Scientist: The target is a DUF6894 domain-containing protein from Bradyrhizobium: MGMPRYFFDLHDDLGLTIDDAGEDLPNLAAARGAALRALAEAIRTKSEIRAEMGPMSVIVRTQIARVLTVSASIEISMTS

The starting nanobody, numbered sequentially, is: QVQLVETGGGLVQPGGSLRLSCTASGFVFRAFAMNWVRQAPGKGLEWLSLIAYGGRLTSYADSVKGRFTISRDNAKNTLYLQMNSLQPDDTAVYFCARISFKFIGGRFILSFHWGQGTQVTVSS

Here is the predicted structure of the unmutated complex.
Amino acid sequence: MGMPRYFFDLHDDLGLTIDDAGEDLPNLAAARGAALRALAEAIRTKSEIRAEMGPMSVIVRTQIARVLTVSASIEISMTS
Amino acid sequence: QVQLVETGGGLVQPGGSLRLSCTASGFVFRAFAMNWVRQAPGKGLEWLSLIAYGGRLTSYADSVKGRFTISRDNAKNTLYLQMNSLQPDDTAVYFCARISFKFIGGRFILSFHWGQGTQVTVSS
């Protein structure tokens, strides 16, 4: 019994990033965890360039279907 | 190979205006968000503005909001920055940048491409 293969695409204001390679993960719960970690890392990495933190989504696919999406919105307001 | 060429810099008096252009080649320009960044003498890079690949969504750093306008002409593979109400603090080398993600090893990492830059000097 082989593990399913999941693909992780990112959609944000920089554009759409397509994962052509994918990762073998045991189930959807593992894919959800991987998507959340990847989203968190994308936020961290983008913060290093001080770019606008508009909405970001990681779309999880199998070879045949989109199976879940994790999203974040970040608003930065000056307190003065 | 990705190439970005900035033009339109120069010397301008405080309160003046200047329009920068960036000609892109070596990639499908319309498919990427494009950015302007600048580097003032002795300082690091400052991100200024982004325009989405669809051309409608724009965002600006607080330091230039209301004074600078980003736009693009996808038919000409050209990005623009209209700069108004320029002040001495705007003196810098201005770069056109393609900043995009790549998915590698389970992580989204940033990929940067920019040109040689164009000098803008705001001085009386």

Colleague: All structures and outcomes here are predicted, and no binding has been measured.

Scientist: What happens with Asn35Leu, Ser59Arg and Phe108Gln in the binder?

Colleague: Asn35 has no regular partner and Ser59 grazes target Glu52, while Phe108 in CDR3 lies against target Phe8, Leu10, Ala38, Val58 and their neighbors. The variant is predicted to diminish binding sharply. It has no reliable placement, plausibly because polar glutamine suits that greasy patch poorly, though the substitutions aren't separated.

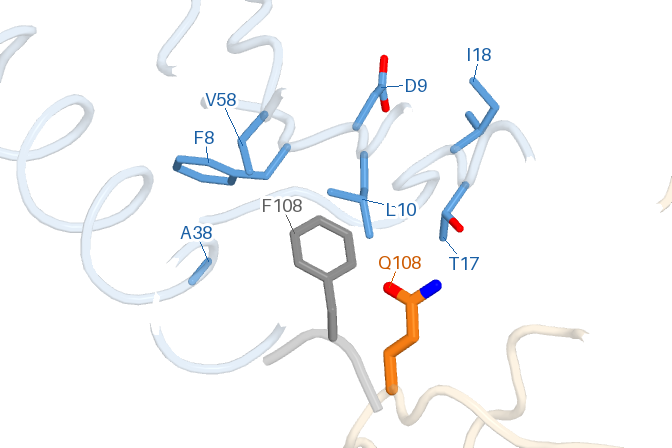
Phe108Gln is shown near target Phe8, Leu10 and Val58, with the old side chain gray, the new one orange and target residues blue. The close-ups each come from a single predicted structure, whose polar contacts are dashed; the text counts only contacts that most of the models share.

Scientist: And Leu50Arg, Ser59Gly and Arg107Asn?

Colleague: In CDR2, Leu50 rests on target Asp13 and Ser59 skims target Glu52. Arg107 in CDR3 forms a salt bridge with target Glu41. This combination is computed to be unfavorable, so the starting design remains our template. The new contacts are uncertain, but neutral asparagine cannot keep the charge pair, which may contribute.

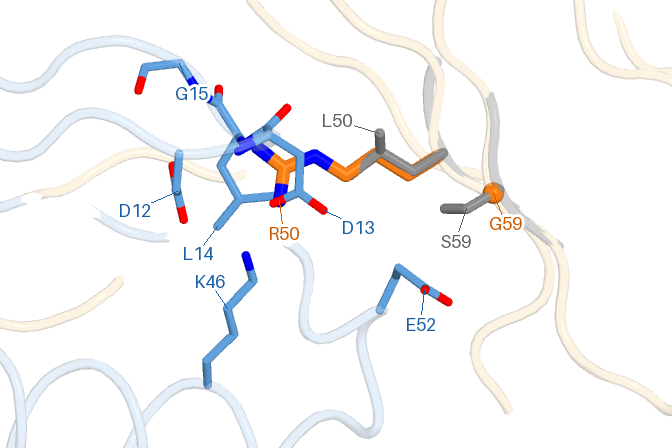
Leu50Arg and Ser59Gly appear with target Asp13, Lys46 and Glu52.

Scientist: What about Ala52Arg, Ile99Pro and Phe103Tyr?

Colleague: Ala52 in CDR2 brushes target Asp13. In CDR3, Ile99 meets target Ile49, and Phe103 covers target Phe8 and Asp19. By the model, this variant is less likely to bind. No clear pose emerges; proline might distort the base of CDR3 by restricting its backbone.

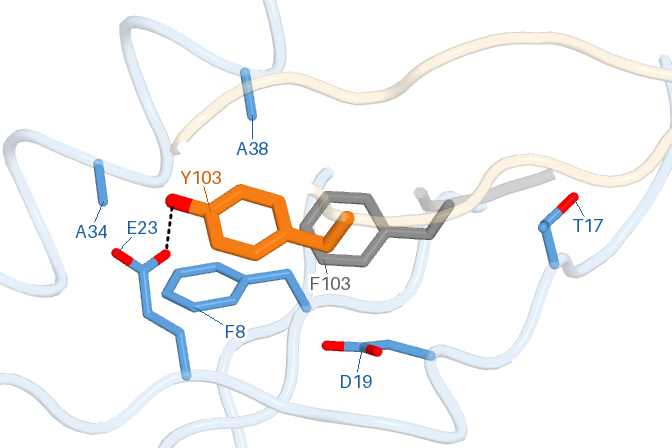
Phe103Tyr is drawn beside target Phe8, Asp19 and Glu23.

Scientist: How do Ala52Tyr, Phe101Leu and Phe103Lys fare?

Colleague: Ala52 and Phe103 have those same contacts, and Phe101 in CDR3 sits between target strand residues Leu10 and Thr17 and helix residues Ala42, Thr45 and Lys46. The set is computed to be strongly unfavorable. Without a dependable pose, I can only suggest that leucine fills that space less fully than a ring.

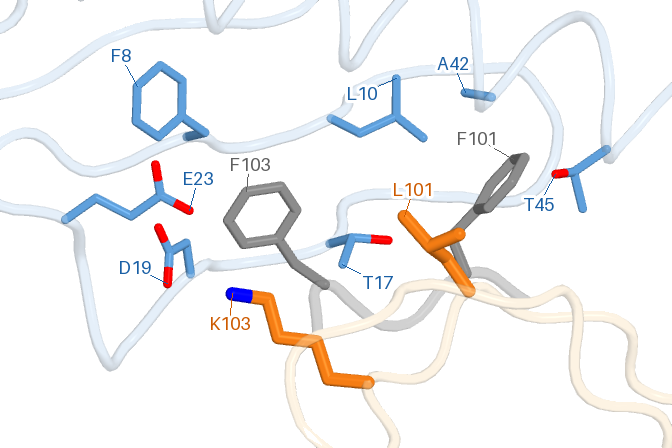
Phe101Leu and Phe103Lys appear with target Leu10, Asp19 and Ala42.

Scientist: Suppose CDR3 takes Phe103Tyr, Phe108Val and Phe112Thr.

Colleague: Phe103 and Phe108 share target Phe8, and Phe112 leans on target Ile49. These substitutions are predicted to diminish binding. The interface is unresolved, but valine and threonine are much smaller than phenylalanine and probably bury less nonpolar surface.

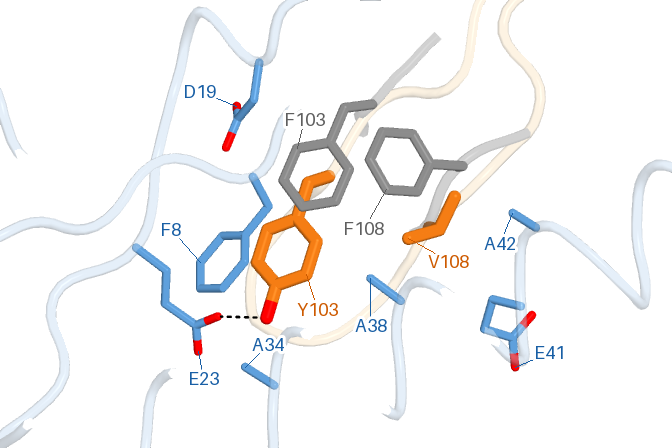
Phe108Val and Phe103Tyr are shown with target Phe8, Asp19 and Ala38.

Scientist: What of Ile99Tyr, Phe103Arg and Leu110Met?

Colleague: Ile99 touches target Ile49, Leu110 in CDR3 touches target Thr45 and Ile49, and Phe103 lies over target Phe8 and Asp19. The model makes binding less likely. It offers no trustworthy geometry, so the cause is unclear, though reshaping both side chains against the target helix could spoil their fit.

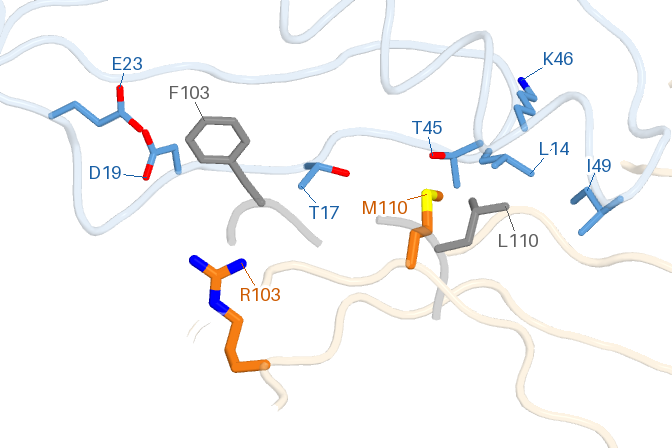
Phe103Arg and Leu110Met appear with target Asp19, Thr45 and Ile49.

Scientist: And Leu57Phe, Phe103Tyr and Leu110Ile?

Colleague: Leu57 in CDR2 only grazes target Asp13, while Phe103 and Leu110 sit as just described. The result is computed to be unfavorable, with no settled pose. Every variant carrying Phe103Tyr has fallen behind, but always alongside other substitutions, so the added hydroxyl can't be blamed alone.

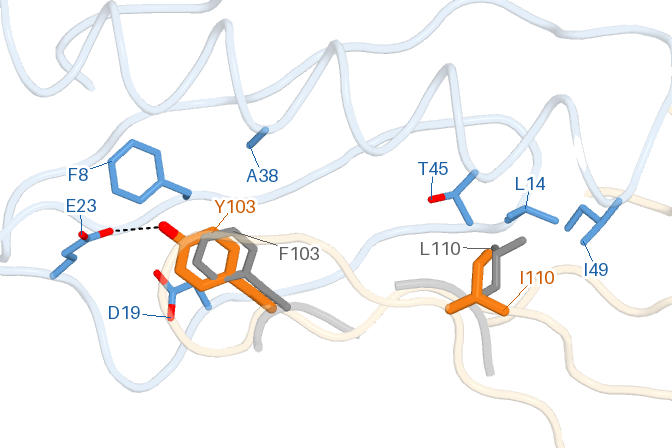
Phe103Tyr and Leu110Ile are drawn with target Phe8, Thr45 and Ile49.

Scientist: What do Tyr53Trp, Gly106Asp and Phe112Ile do?

Colleague: Tyr53 in CDR2 hydrogen-bonds to target His11 and rests on target Gly15. Gly106 in CDR3 skims target Glu23 and Ala38, and Phe112 meets target Ile49. This variant is far less likely to bind, by the model. Its contacts are undetermined, but tryptophan lacks tyrosine's hydroxyl, and aspartate might repel target Glu23.

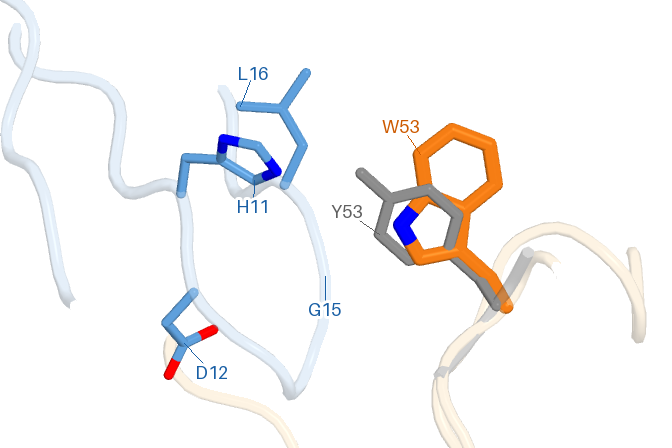
Tyr53Trp is shown beside target His11, Asp12, Gly15 and Leu16.

Scientist: How about Ala33Thr, Arg56Gly and Phe103Arg?

Colleague: Ala33 in CDR1 touches target Leu14, and their backbones share a hydrogen bond. Arg56 in CDR2 has no lasting contact, and Phe103 covers target Phe8 and Asp19. Together the substitutions are predicted to boost binding, and this variant becomes the template.

Thr33 stays against target Leu14 and hydrogen-bonds to the backbone of target Asp13, while Arg103 forms a salt bridge with target Asp19. These polar contacts may outweigh some packing lost by binder Tyr53 and Phe108. Phe103Arg also appears in an earlier unfavorable variant, so it doesn't guarantee a gain.

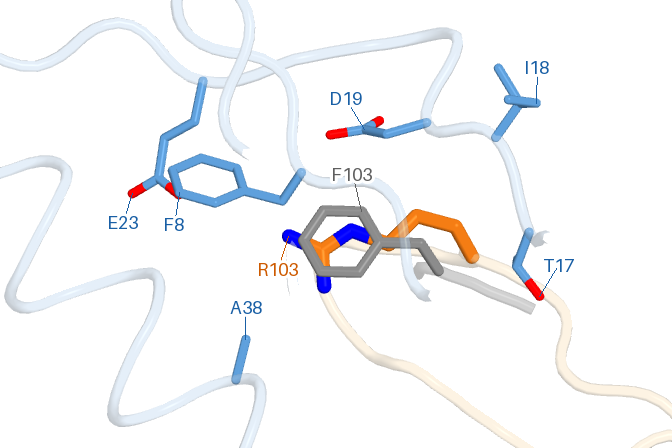
Phe103Arg appears with target Phe8, Asp19 and Glu23.

Scientist: What follows from Ala31Tyr, Gly54Ile and Gly55Asp?

Colleague: Neither Ala31 in CDR1 nor the two CDR2 glycines contact the target consistently. This set is computed to be favorable and joins the template.

Tyr31 lies against target Leu16, their backbones hydrogen-bonded. Ile54 just reaches target Asp12, and Asp55 has no regular partner. Thr33 gains a backbone hydrogen bond with target Leu14, and Tyr53 gains packing there and a bond to the backbone of target Asp12. Binder Trp47, Leu50 and Ile99 lose some packing. I infer a closer fit along the target's Asp12 to Leu16 stretch, without crediting any one substitution.

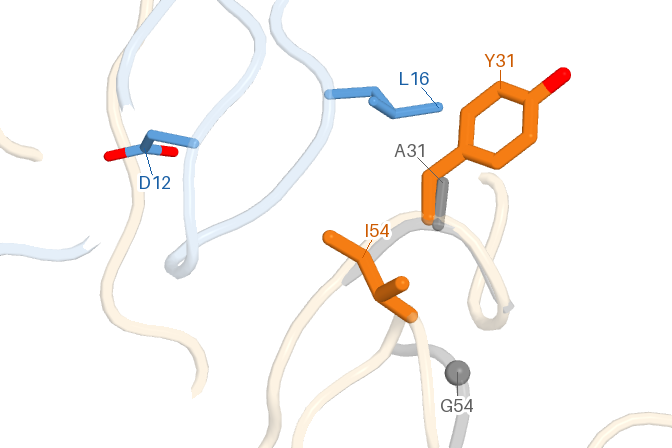
Ala31Tyr and Gly54Ile are drawn with target Asp12 and Leu16.

Scientist: And Tyr31Asn, Phe32Leu and Ser100Arg?

Colleague: Tyr31 holds target Leu16, neighboring Phe32 brushes target Leu14 through Leu16, and Ser100 in CDR3 grazes target Leu14. The substitutions are predicted to diminish binding greatly. Yet Asn31 keeps the backbone bond and packing, and Leu32 and Arg100 touch only lightly. Tyr53 loses its packing on target Leu14 and trades its bonds to the backbones of target Asp12 and Gly15 for one to target His11. That may matter, but the contacts don't fully explain so large a drop.

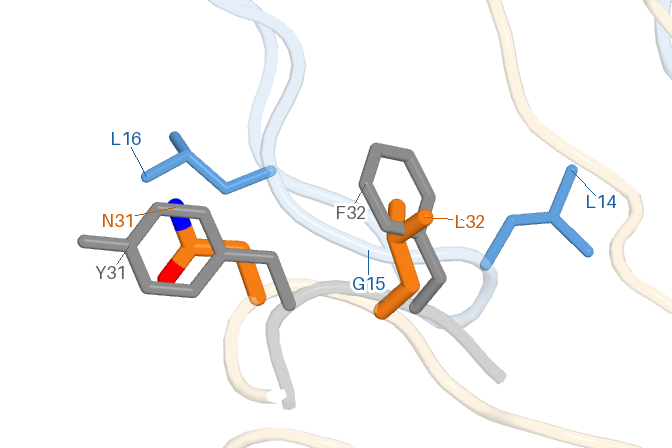
Tyr31Asn and Phe32Leu appear beside target Leu14, Gly15 and Leu16.

Scientist: What if Tyr31Asn comes with Thr33Val and Arg103Met?

Colleague: Tyr31 pairs with target Leu16, and Thr33 with target Asp13 and Leu14. In this template, Arg103 touches target Phe8 and forms salt bridges with target Asp19 and Glu23. By the model, binding is much less likely. No pose is convincing, perhaps because valine removes a hydrogen-bonding hydroxyl and methionine removes the charge facing those acids.

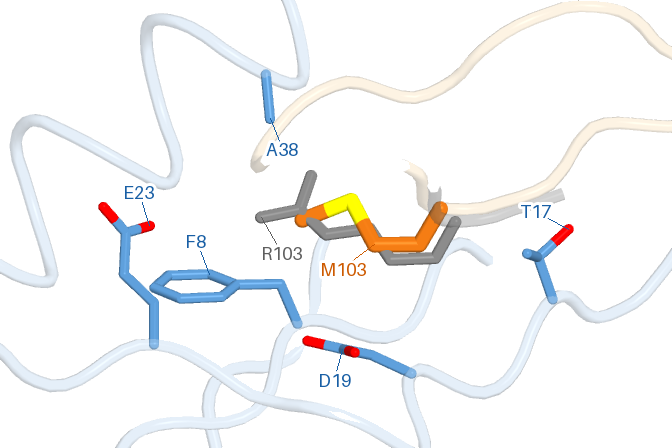
Arg103Met is shown with target Phe8, Asp19 and Glu23.

Scientist: How do Ala52Arg, Lys102Asp and Ile109Val compare?

Colleague: Ala52 now has no persistent contact, nor does Ile109 in CDR3, and Lys102 merely skims target Thr17. Predicted binding is essentially unchanged, and the template stays. The replacements are similarly uninvolved, which probably explains why even a charge reversal is tolerated. Elsewhere, Phe32 and Ser100 settle against target Gly15 and Leu14 respectively, while Arg103 leaves target Phe8.

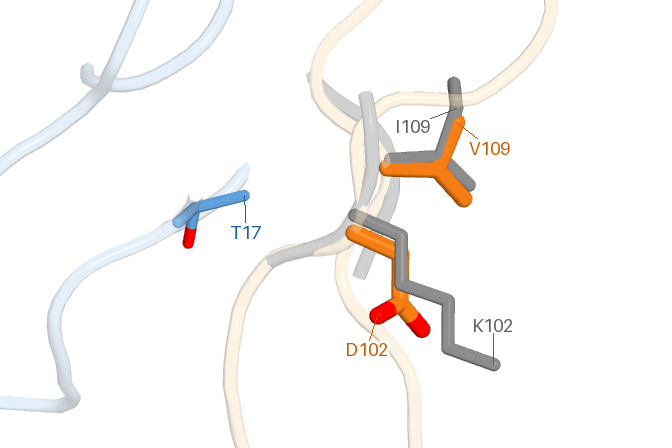
Lys102Asp and Ile109Val are drawn with target Thr17.

Scientist: What about Leu50Asp, Phe101Gly and Phe108Tyr?

Colleague: Leu50 now brushes target Arg50. Phe101 nestles among target residues including Leu10, Leu14, Ala42 and Met56, and Phe108 covers the adjoining patch around target Phe8 and Ala38. This variant is computed to be highly unfavorable and cannot be placed reliably. Glycine would presumably leave a cavity, and tyrosine may push a hydroxyl into nonpolar surroundings.

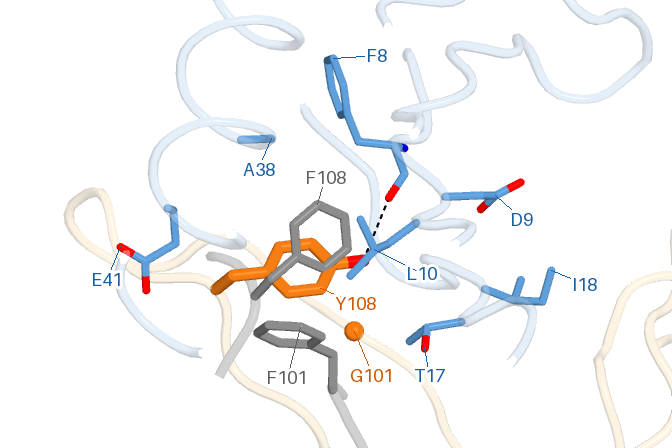
Phe108Tyr and Phe101Gly appear with target Phe8, Leu10, Thr17 and Ala38.

Scientist: And Tyr31Pro, Arg103Met and Leu110Met?

Colleague: Tyr31 bonds to the backbone of target Leu16, Arg103 pairs with target Asp19 and Glu23, and Leu110 rests on target Thr45 and Ile49. The prediction is steeply diminished binding, with no clear arrangement. Proline lacks a backbone amide hydrogen and methionine cannot form salt bridges, so either could contribute.

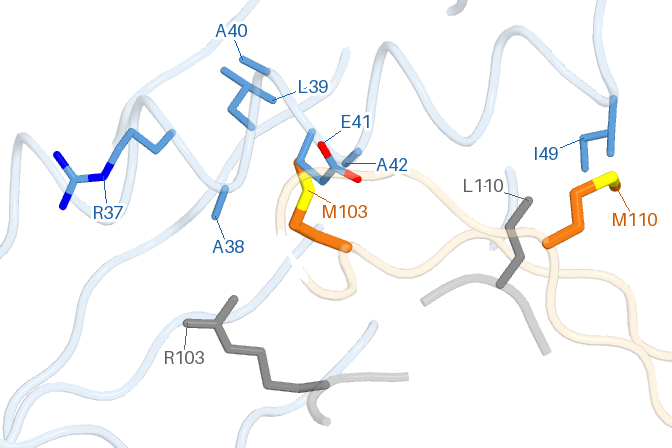
Arg103Met and Leu110Met are shown with target Ala38, Glu41 and Ile49.

Scientist: What comes of Thr33Ser, Ile99Pro and Ser100Gly?

Colleague: Thr33 hydrogen-bonds to target Asp13 and Leu14. Ile99 and Ser100 lightly touch that leucine, and Ile99 also grazes target Ile49. The model finds this variant far less likely to bind, and leaves its contacts uncertain. Serine keeps a hydroxyl, so I suspect the adjacent proline and glycine alter the shape of CDR3, although losing threonine's methyl may matter too.

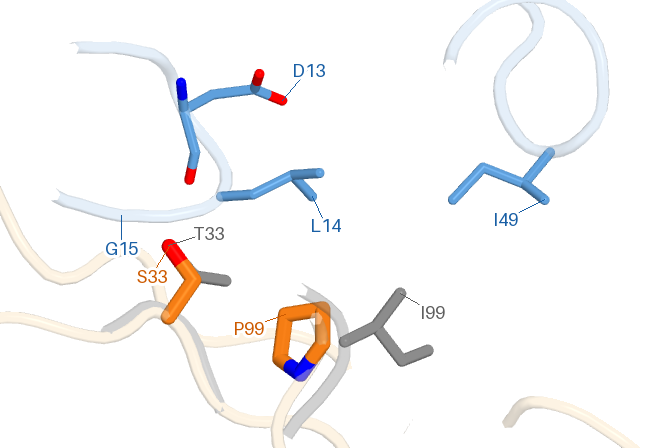
Thr33Ser and Ile99Pro appear with target Asp13, Leu14 and Ile49.

Scientist: How about Thr33Leu, Tyr53Asn and Phe101Asp?

Colleague: Thr33 and Tyr53 grip the target's Asp12 to Leu16 stretch, while Phe101 sits between strand and helix, also touching target Asp12. The combination is computed to be very unfavorable. No dependable complex results, but burying aspartate near another acid is probably costly, and the other substitutions remove a hydroxyl and an aromatic ring.

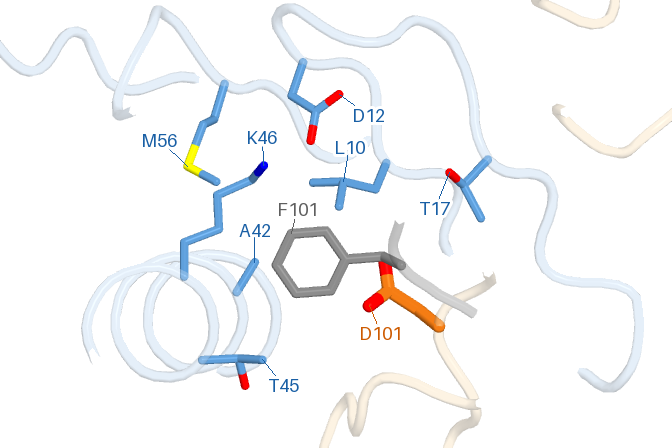
Phe101Asp is drawn among target Leu10, Asp12, Ala42 and Met56.

Scientist: Which design comes out best overall?

Colleague: It is the template carrying Ala31Tyr, Ala33Thr, Gly54Ile, Gly55Asp, Arg56Gly and Phe103Arg. By the model it is far more likely to bind than the start, although its interface is predicted with only moderate confidence.

Its sequence is: QVQLVETGGGLVQPGGSLRLSCTASGFVFRYFTMNWVRQAPGKGLEWLSLIAYIDGLTSYADSVKGRFTISRDNAKNTLYLQMNSLQPDDTAVYFCARISFKRIGGRFILSFHWGQGTQVTVSS

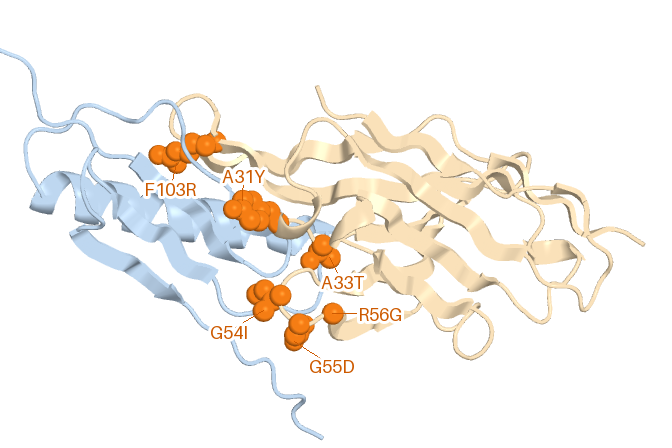
The whole final complex shows the target pale blue, the binder pale orange and side chains that differ from the start as orange spheres.

Scientist: So what does this target want from a binder?

Colleague: The predictions favor a hydrophobic CDR3 core, with Phe101 and Phe108 between the target's strands and helix, and Leu110 and Phe112 against target Ile49. Around it they favor positive charges: Arg103 facing target Asp19 and Glu23, and Arg107 facing target Glu41. Along target Asp12 to Leu16, they favor packing combined with hydrogen bonds to the target backbone, supplied by aromatic Tyr31 and Tyr53 and small, hydroxyl-bearing Thr33. Binder positions 52, 102 and 109 appear to tolerate some change.

Because the substitutions come in groups, these preferences remain inferences. Still, the predictions argue against shrinking the core phenylalanines or making them polar, neutralizing either interface arginine, replacing Tyr53, or putting proline at binder position 31 or 99.